# Shaping a nanobody interface with a Sphingomonas UPF0235 protein

The target was the UPF0235 protein D3876_05200 from Sphingomonas, and the binder was a nanobody (VHH).

Target sequence: MAVWRADAKGITVSVRVTPRASRDAVLEPKGGWLPVRLRAPPVEGAANGALVRFLASALDLPRRDVMIRSGEAARLKHVRLEGDPERLAEALERLYRASP

Starting design: QVQLQESGGGLVQPGGSLRLSCAASGRTISRYSMSWFRQAPGKEREFVAVALSSGGSTFYADSVQGRFTVSRDDAKNTVYLQMNSLKPEDTAVYYCAILEMSGNRIYNRYWGQGTQVTVSS

Modelled complex:
């Protein structure tokens, strides 16, 4: 099943966040979710800020183009990425395929 | 210099199927994402589907997920779009595109001439 939905202006990604990890990483999709590991502590503001910064940097997006649409207080989040959906798909796949 | 030529469009009834082809020349497509876009009258050109660079995944706009299948034949330098369960909303000019990436950024995108798909009773 698709981990994310695309439209003309971007994609919305279903993300499962694990805080207090040893490093920030995107892992291969599992069960309809994209696992994301973050060093940040499991405090809502810190984890959310870390998620936005990590994805923006990794996908070469301005921070304003990475938005948490739902699940701000939960580990399961829907994140909106504004941009060319073809480019974003390619970049996301490269990112999780590079993770050991 | 790359050239893209789409074919296979036409008039079809709702619920019908069409298979679009896009033949590339002047460049081998294996290292590039090959995609389909469409543009209905009065609307912006929108993403439909992509076959990422060779060995990569395919993915689709939400509006066509489960009905359309993109595939590529790198040996024939051609990409296909199988369109099933067609709806009047799918009426558009369909364009093939080749994406050149530099790192995570778009370097260039090249477009074909387009092929008309009309879904009507």
């Amino acid at each position: 099943m698709a981990v994310w939905r695309a439209d003309a202006k971007g994609i919305t990604v279903s993300v499962r966040v694990t805080p207090r990890a040893s490093r920030d990483a995107v892992l291969e999709p599992k069960g309809g979710w994209l696992p994301v590991r973050l060093r940040a502590p499991p405090v809502e503001g810190a984890a959310n800020g870390a998620l936005v910064r990590f994805l923006a940097s990794a996908l070469d997006l301005p921070r304003r183009d990475v938005m948490i649409r739902s699940g701000e207080a939960a580990r399961l989040k829907h994140v909106r990425l504004e941009g060319d959906p073809e480019r974003l798909a390619e970049a996301l796949e490269r990112l999780y395929r590079a993770s050991p | 210099q790359v050239q893209l030529q789409e074919s296979g469009g036409g008039l079809v009834q709702p619920g019908g199927s069409l298979r679009l082809s896009c033949a590339a020349s002047g460049r081998t497509i294996s290292r590039y994402s090959m995609s389909w876009f469409r543009q209905a009258p009065g609307k912006e050109r929108e993403f439909v589907a992509v076959a990422l660079s060779s060995g990569g995944s395919t993915f689709y706009a939400d509006s066509v997920q489960g009905r359309f299948t993109v595939s590529r034949d790198d040996a024939k330098n051609t990409v296909y779009l199988q369109m099933n369960s067609l709806k009047p909303e799918d009426t558009a000019v369909y364009y093939c595109a080749i994406l050149e990436m530099s790192g995570n950024r778009i370097y260039n995108r090249y477009w074909g001439q387009g092929t008309q798909v009309t879904v009507s009773s």

The starting design lay along a target helix rich in charged residues. Binder Ser35, Val50, Leu99 and Arg109 gathered around target Glu86, while Ser33 and Ser53 hydrogen-bonded to target Glu90. CDR2 also met target Glu93, and CDR3 crossed target Arg87 to reach Ala58 and Asp60. Binder Phe47, Phe59 and Asp62 rested against the target's N-terminal strand.

All structures here were computed, and every judgment of binding came from a prediction about the interface, not from a measurement. Each candidate was compared with the parent sequence, the best design at that point. Mutations always refer to the binder, and numbering runs sequentially along each chain, without an antibody scheme.

## Asn104Glu/Arg109Glu

Two CDR3 residues became acidic. Asn104 had hydrogen-bonded to target Ala58 and Arg87 and packed against Ala91, while Arg109 had formed salt bridges with target Asp84 and Glu86.

Predicted affinity was far lower, and the binder could not be placed reliably. Charge reversal beside two carboxylates was a likely cause, although the mutations were not separated.

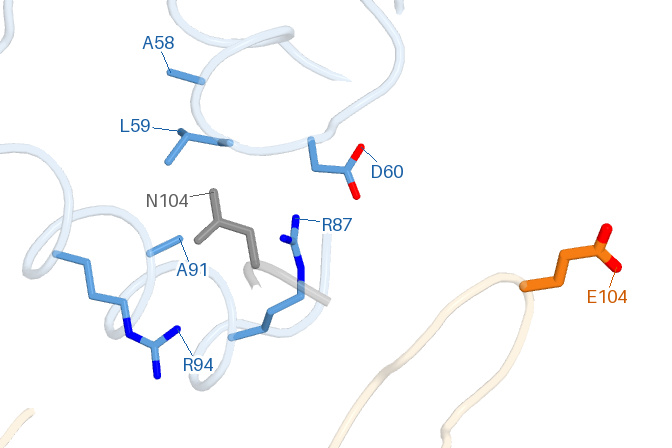
Asn104Glu laid onto the parent pose near target Ala58, Asp60 and Arg87, with the old side chain gray, the new one orange and target residues blue. These views use one predicted model apiece and draw its polar contacts as dashes; some don't hold up in repeat predictions, and the text doesn't count them.

## Leu52Phe/Leu99Val

Leu52, which lay against target Ala89, Glu90 and Glu93, was enlarged, and Leu99, against target Glu86, was shortened.

This candidate ranked lower. Both new residues kept the same partners, but binder Val50 lost target Glu86 and binder Met101 lost target Arg87. The altered shapes may have disturbed neighboring packing, despite some new contacts elsewhere.

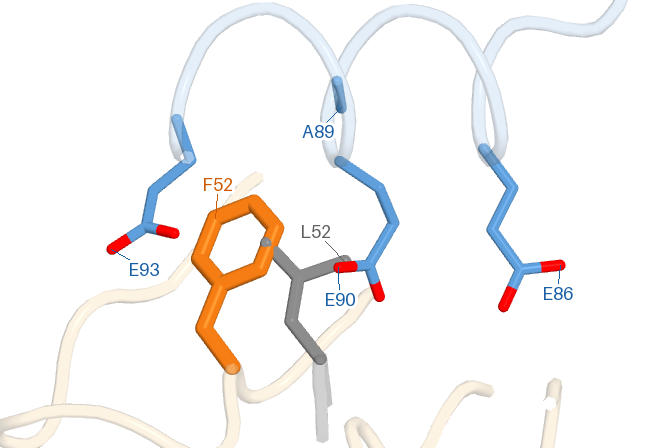
Leu52Phe beside target Ala89, Glu90 and Glu93.

## Ser53Thr/Arg105Ile

Branched side chains replaced Ser53, a hydrogen-bond partner of target Glu90, and Arg105, which paired with target Asp60.

The modelled interface deteriorated. Thr53 only grazed target Arg97, and Ile105 found no lasting partner. The loss of either polar interaction could have been responsible.

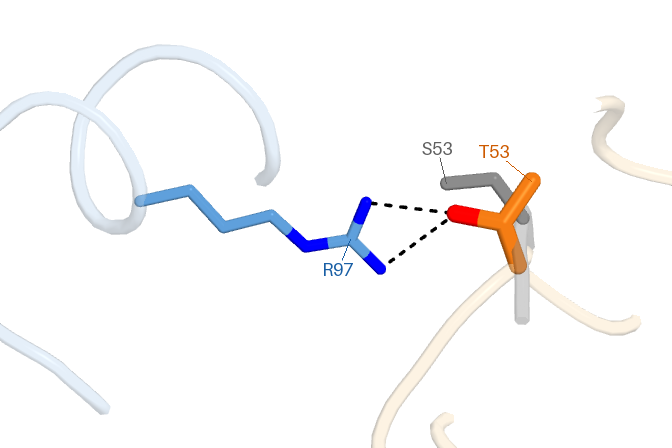
Ser53Thr near target Arg97, with the parent laid onto the candidate's pose.

## Ser53Gly

This mutation removed the Ser53 side chain, including the hydroxyl that bonded to target Glu90.

Predicted affinity was higher, and the candidate became the parent sequence. Gly53 made only glancing contact with target Glu90 and Arg97, but binder Ser33 now packed against Glu90. The hydrogen bond was evidently dispensable, perhaps because glycine gave the neighboring loops room to settle.

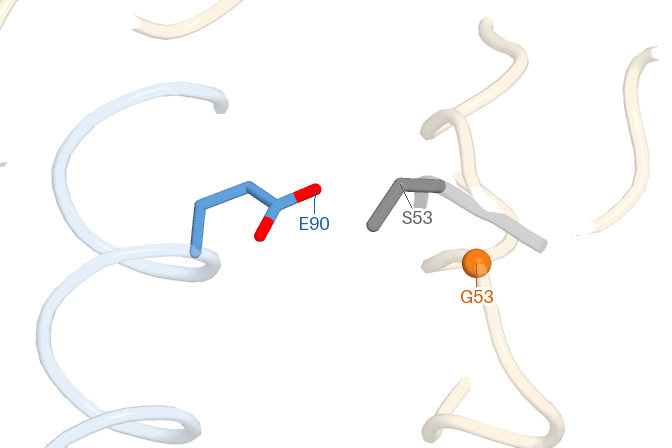
Ser53Gly beside target Glu90.

## Ser57His/Arg109Tyr

Rings were introduced at Ser57, which hydrogen-bonded to target Glu93, and at Arg109, the partner of target Asp84 and Glu86.

The candidate ranked far below the parent sequence, with no dependable binding geometry. Tyrosine cannot balance an acidic pair as arginine does, which offered one explanation, though His57 may have contributed.

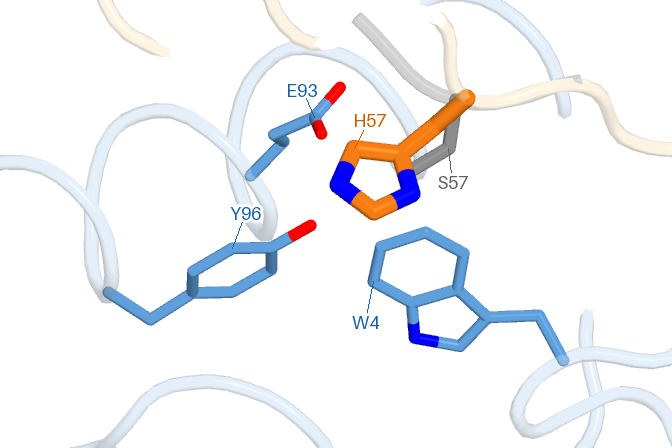
Ser57His laid onto the parent pose, near target Trp4, Glu93 and Tyr96.

## Leu99Arg

Leu99 in CDR3 had packed against target Glu86. Arginine brought a positive charge to this position beside the acid.

Predicted affinity was much lower, and the binder's placement became uncertain. Opposite charges attract, but the side chain must also fit. Arginine was probably too long and polar for a space shared with binder Ser35 and the already positive Arg109.

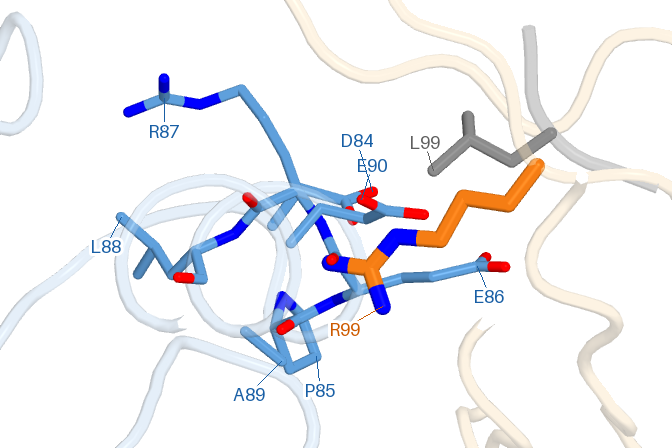
Leu99Arg overlaid on the parent pose, along target residues Asp84 to Glu90.

## Asn104Ser/Arg105Ser

Serines replaced Asn104, which now hydrogen-bonded to target Ala58, Arg87 and Arg94, and Arg105, which bridged to target Asp60.

The pair ranked lower. Ser104 preserved the bond from its backbone to Arg87 but lost the others, and Ser105 merely brushed Asp60 and Arg87. Serine appeared too short to reach the former side-chain partners.

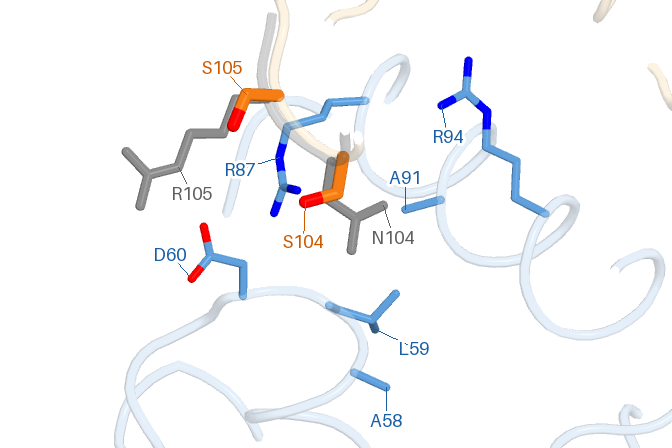
Asn104Ser/Arg105Ser with target Ala58, Asp60, Arg87 and Arg94.

## Gly56His/Arg109Asn

Gly56 in CDR2 had scarcely touched target Glu93, whereas Arg109 held target Asp84 and Glu86 through salt bridges.

With histidine and asparagine in their places, the modelled interface deteriorated sharply, and no trustworthy pose emerged. Glutamate, tyrosine and asparagine at position 109 had all accompanied large losses. This suggested a need for arginine, although each came with another mutation.

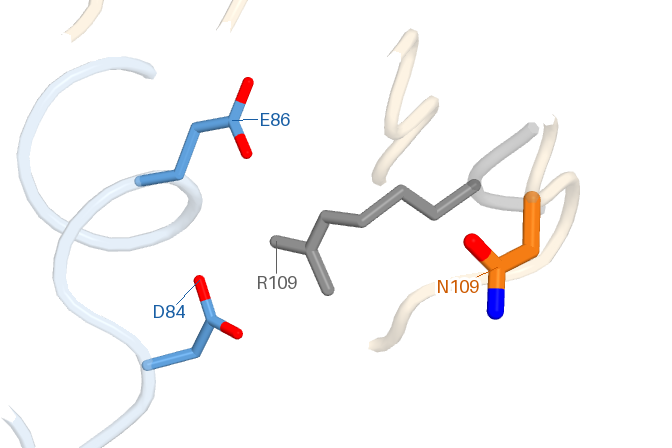
Arg109Asn laid onto the parent pose beside target Asp84 and Glu86.

## Gly56Arg/Asn104Ser

Arginine replaced Gly56, at the fringe of target Glu93. Serine again replaced Asn104, the partner of target Ala58, Arg87 and Arg94.

Predicted affinity fell. Arg56 formed no salt bridge, and Ser104 retained only its backbone bond to Arg87. Binder Ser54 and Gly55 gained hydrogen bonds to the helix, but these apparently did not compensate. The recurring loss with Ser104 pointed to a role for the asparagine amide.

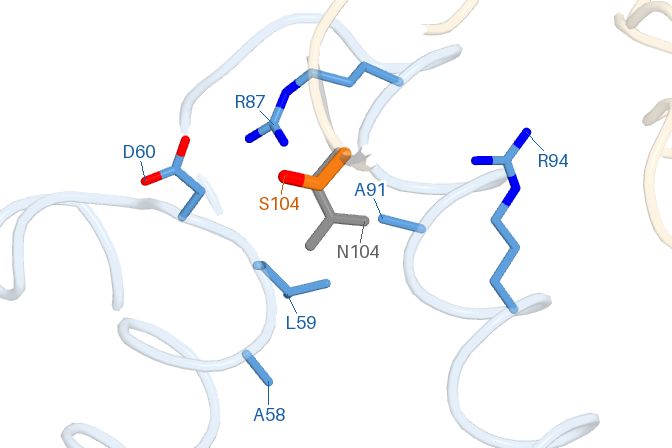
Asn104Ser among target Ala58, Arg87 and Arg94.

## Ser35Ile/Leu99Tyr

Both mutations added bulk around target Glu86, which accepted a hydrogen bond from Ser35 and packed against Leu99.

The result was a far lower rank and no well-defined complex. Crowding the glutamate while removing its serine partner was a plausible cause.

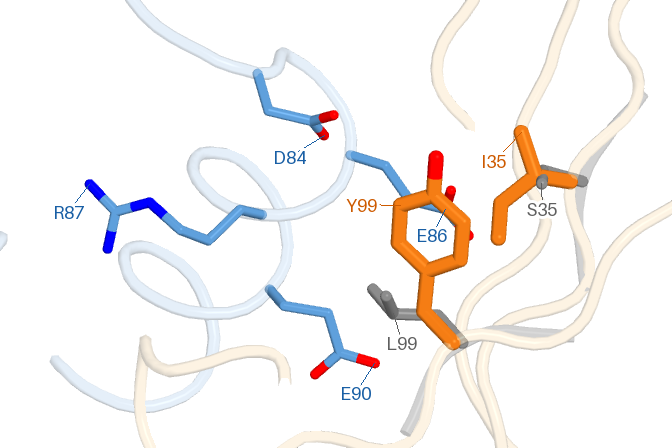
Ser35Ile/Leu99Tyr superimposed on the parent pose, with target Asp84, Glu86, Arg87 and Glu90.

## Ser33Pro/Gly56Pro

Prolines entered CDR1 and CDR2. Ser33 had hydrogen-bonded to and packed against target Glu90, and Gly56 had lightly touched target Glu93.

The modelled interface deteriorated greatly. The binder adopted a different pose in which neither proline held a stable contact. Proline restricts the backbone and donates no hydrogen bond, and either property could have unsettled these loops.

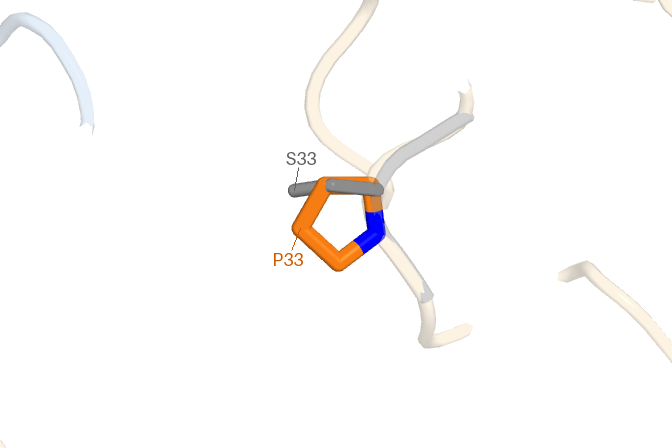
Ser33Pro with the parent laid onto the candidate's pose, and no target residue near enough to draw.

## Gly53Phe/Phe59Gly

This pair effectively moved an aromatic ring within CDR2. Gly53 had only skimmed target Glu90 and Arg97, while Phe59 had packed against target Trp4 and Ala89.

The candidate ranked higher, and both mutations were carried forward. Phe53 lay against target Glu90, Arg94 and Arg97. Gly59 kept little contact, but binder Leu52 now reached Trp4. The hydrocarbon stems of charged residues can support a ring, which probably helped, although the space opened at position 59 may also have mattered.

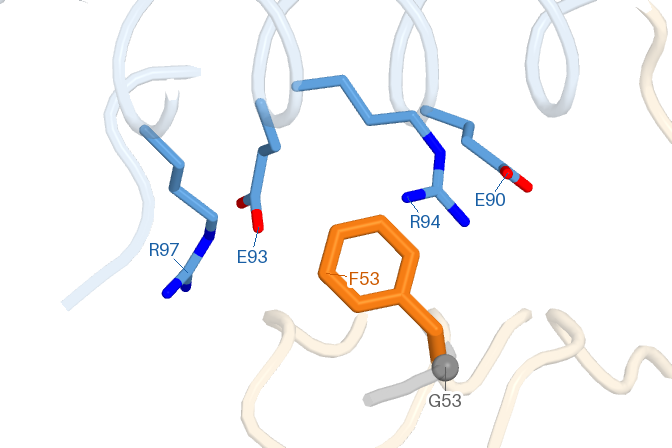
Gly53Phe with target Glu90, Glu93, Arg94 and Arg97.

## Leu52Gly/Ser54Ala

The residues flanking Phe53 were made smaller. Leu52 had packed against target Trp4, Ala89, Glu90 and Glu93, while Ser54 had no persistent contact.

The modelled interface improved, making this the parent sequence. In a shifted pose, Ala54 packed against target Glu93 and hydrogen-bonded through its backbone to Glu93 and Tyr96. Gly52 hardly touched the target, but binder Ser33 gained a backbone bond to target Glu90. Together, the smaller residues seemed to let the main chain approach the helix.

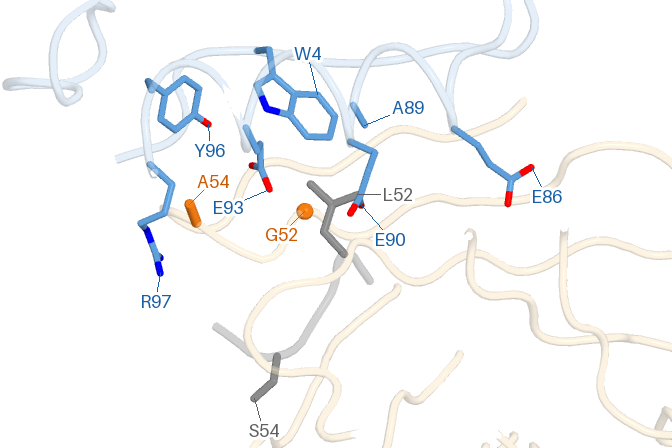
Leu52Gly/Ser54Ala near target Trp4, Glu90, Glu93 and Tyr96.

## Arg31Ile/Phe53Met

Arg31 in CDR1 had sat near the like charge of target Arg97. Phe53 had packed against target Glu93, Arg94 and Arg97, with a backbone bond to Glu93.

Replacing both gave much lower predicted affinity. The pose shifted, neither new residue kept a steady contact, and binder Ser33 and Ser35 lost their bonds to target Glu90 and Glu86. Loss of the ring may have outweighed any relief of repulsion.

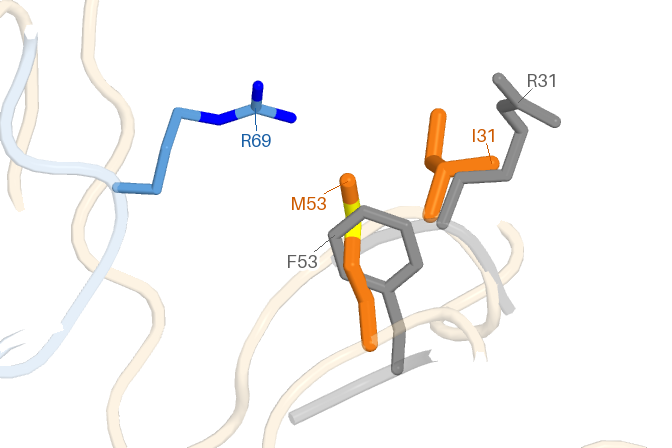
Arg31Ile/Phe53Met with target Arg69, the parent laid onto the candidate's pose.

## Ala54Arg

A long cationic side chain replaced Ala54, which lay against target Glu93 and bonded through its backbone to Glu93 and Tyr96.

This candidate ranked far lower. Arg54 packed against target Arg97, bringing like charges together, and binder Ser57 and Thr58 lost their hydrogen bonds to the target's N-terminal backbone. Both bulk and charge probably interfered with the close seating of CDR2.

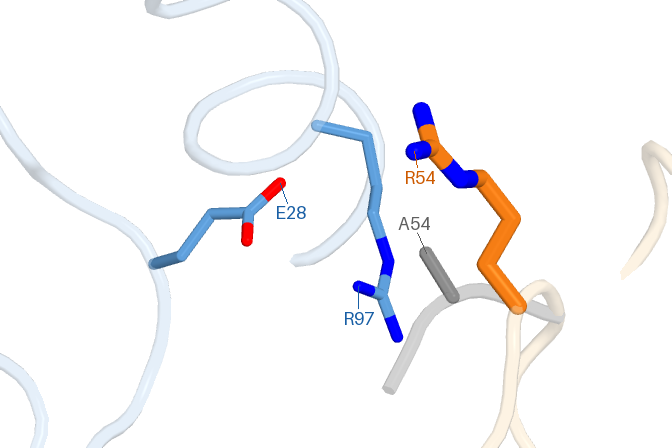
Ala54Arg with target Glu28 and Arg97, the parent overlaid on the candidate's pose.

## Ser33Arg/Phe53Tyr

Arginine replaced Ser33, the hydrogen-bond partner of target Glu90. Phe53, resting on target Glu93, Arg94 and Arg97, acquired a hydroxyl.

A large deterioration of the modelled interface followed. Arg33 formed salt bridges with Glu90 and Glu93 but also approached Arg97, and in the shifted pose Tyr53 made only faint contact. The new ion pairs may have come at the expense of ring packing.

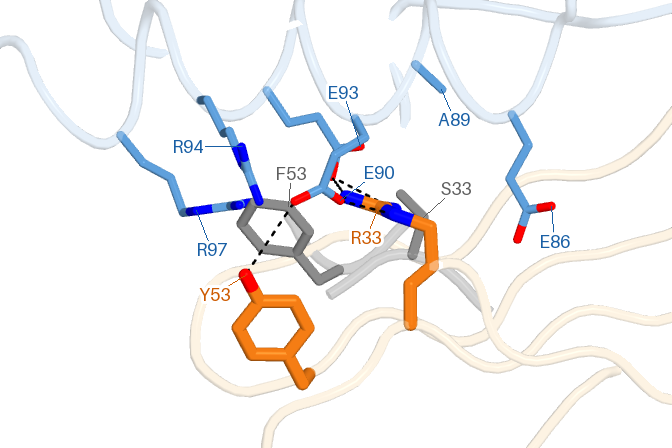
Ser33Arg/Phe53Tyr beside target Glu90, Glu93, Arg94 and Arg97.

## Tyr107Ile

Tyr107 in CDR3, which had no consistent contact with the target, became isoleucine.

Predicted affinity dropped steeply, and the binder had no reliable pose. Target contacts did not explain this result. The tyrosine may have supported the shape of CDR3.

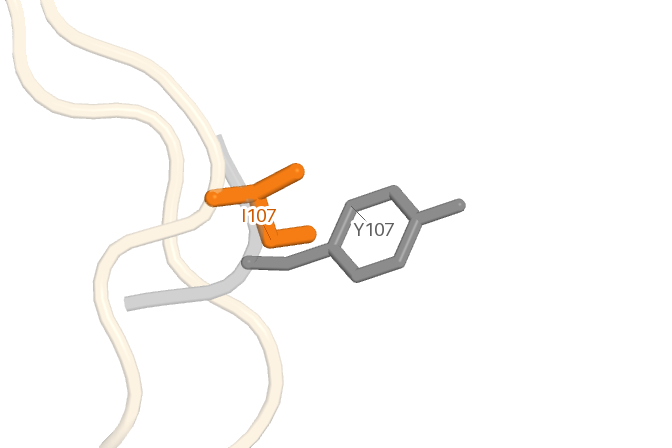
Tyr107Ile, with no target residue close enough to be shown.

## The final design

The best design was the Leu52Gly/Ser54Ala candidate, which differed from the start by Leu52Gly/Ser53Phe/Ser54Ala/Phe59Gly, all in CDR2. It ranked far higher than the starting design, and its interface was predicted with confidence.

Final sequence: QVQLQESGGGLVQPGGSLRLSCAASGRTISRYSMSWFRQAPGKEREFVAVAGFAGGSTGYADSVQGRFTVSRDDAKNTVYLQMNSLKPEDTAVYYCAILEMSGNRIYNRYWGQGTQVTVSS

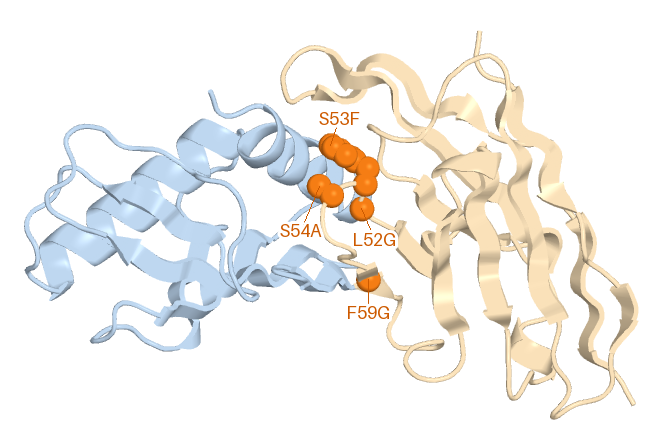
The final complex, with the target pale blue, the binder pale orange and side chains that differ from the start as orange spheres.

## What the target wanted from a binder

Around target Asp84 and Glu86, the predictions favored binder Arg109 for charge pairing, Leu99 for packing and Ser35 for hydrogen bonding. They also favored a small donor, Ser33, at target Glu90, and the Asn104 amide at the backbone of target Ala58. Of these positions, only Leu99 was tested alone. Binder Met101 and Ile106 supplied nonpolar packing against target Arg87.

In CDR2, the preferred arrangement was Phe53 against target Glu93, Arg94 and Arg97, with small residues at binder positions 52, 54 and 59. The binder's backbone then bonded to the helix, while its Ser57, Thr58 and Tyr60 engaged the target's N-terminal backbone.

The predictions argued against crowding target Glu86, introducing the proline pair at binder positions 33 and 56, or exchanging Tyr107 for isoleucine. Candidates with arginine at binder positions 33, 54, 56 or 99 all ranked lower despite nearby target glutamates, suggesting that close fit mattered more on this surface than added positive charge.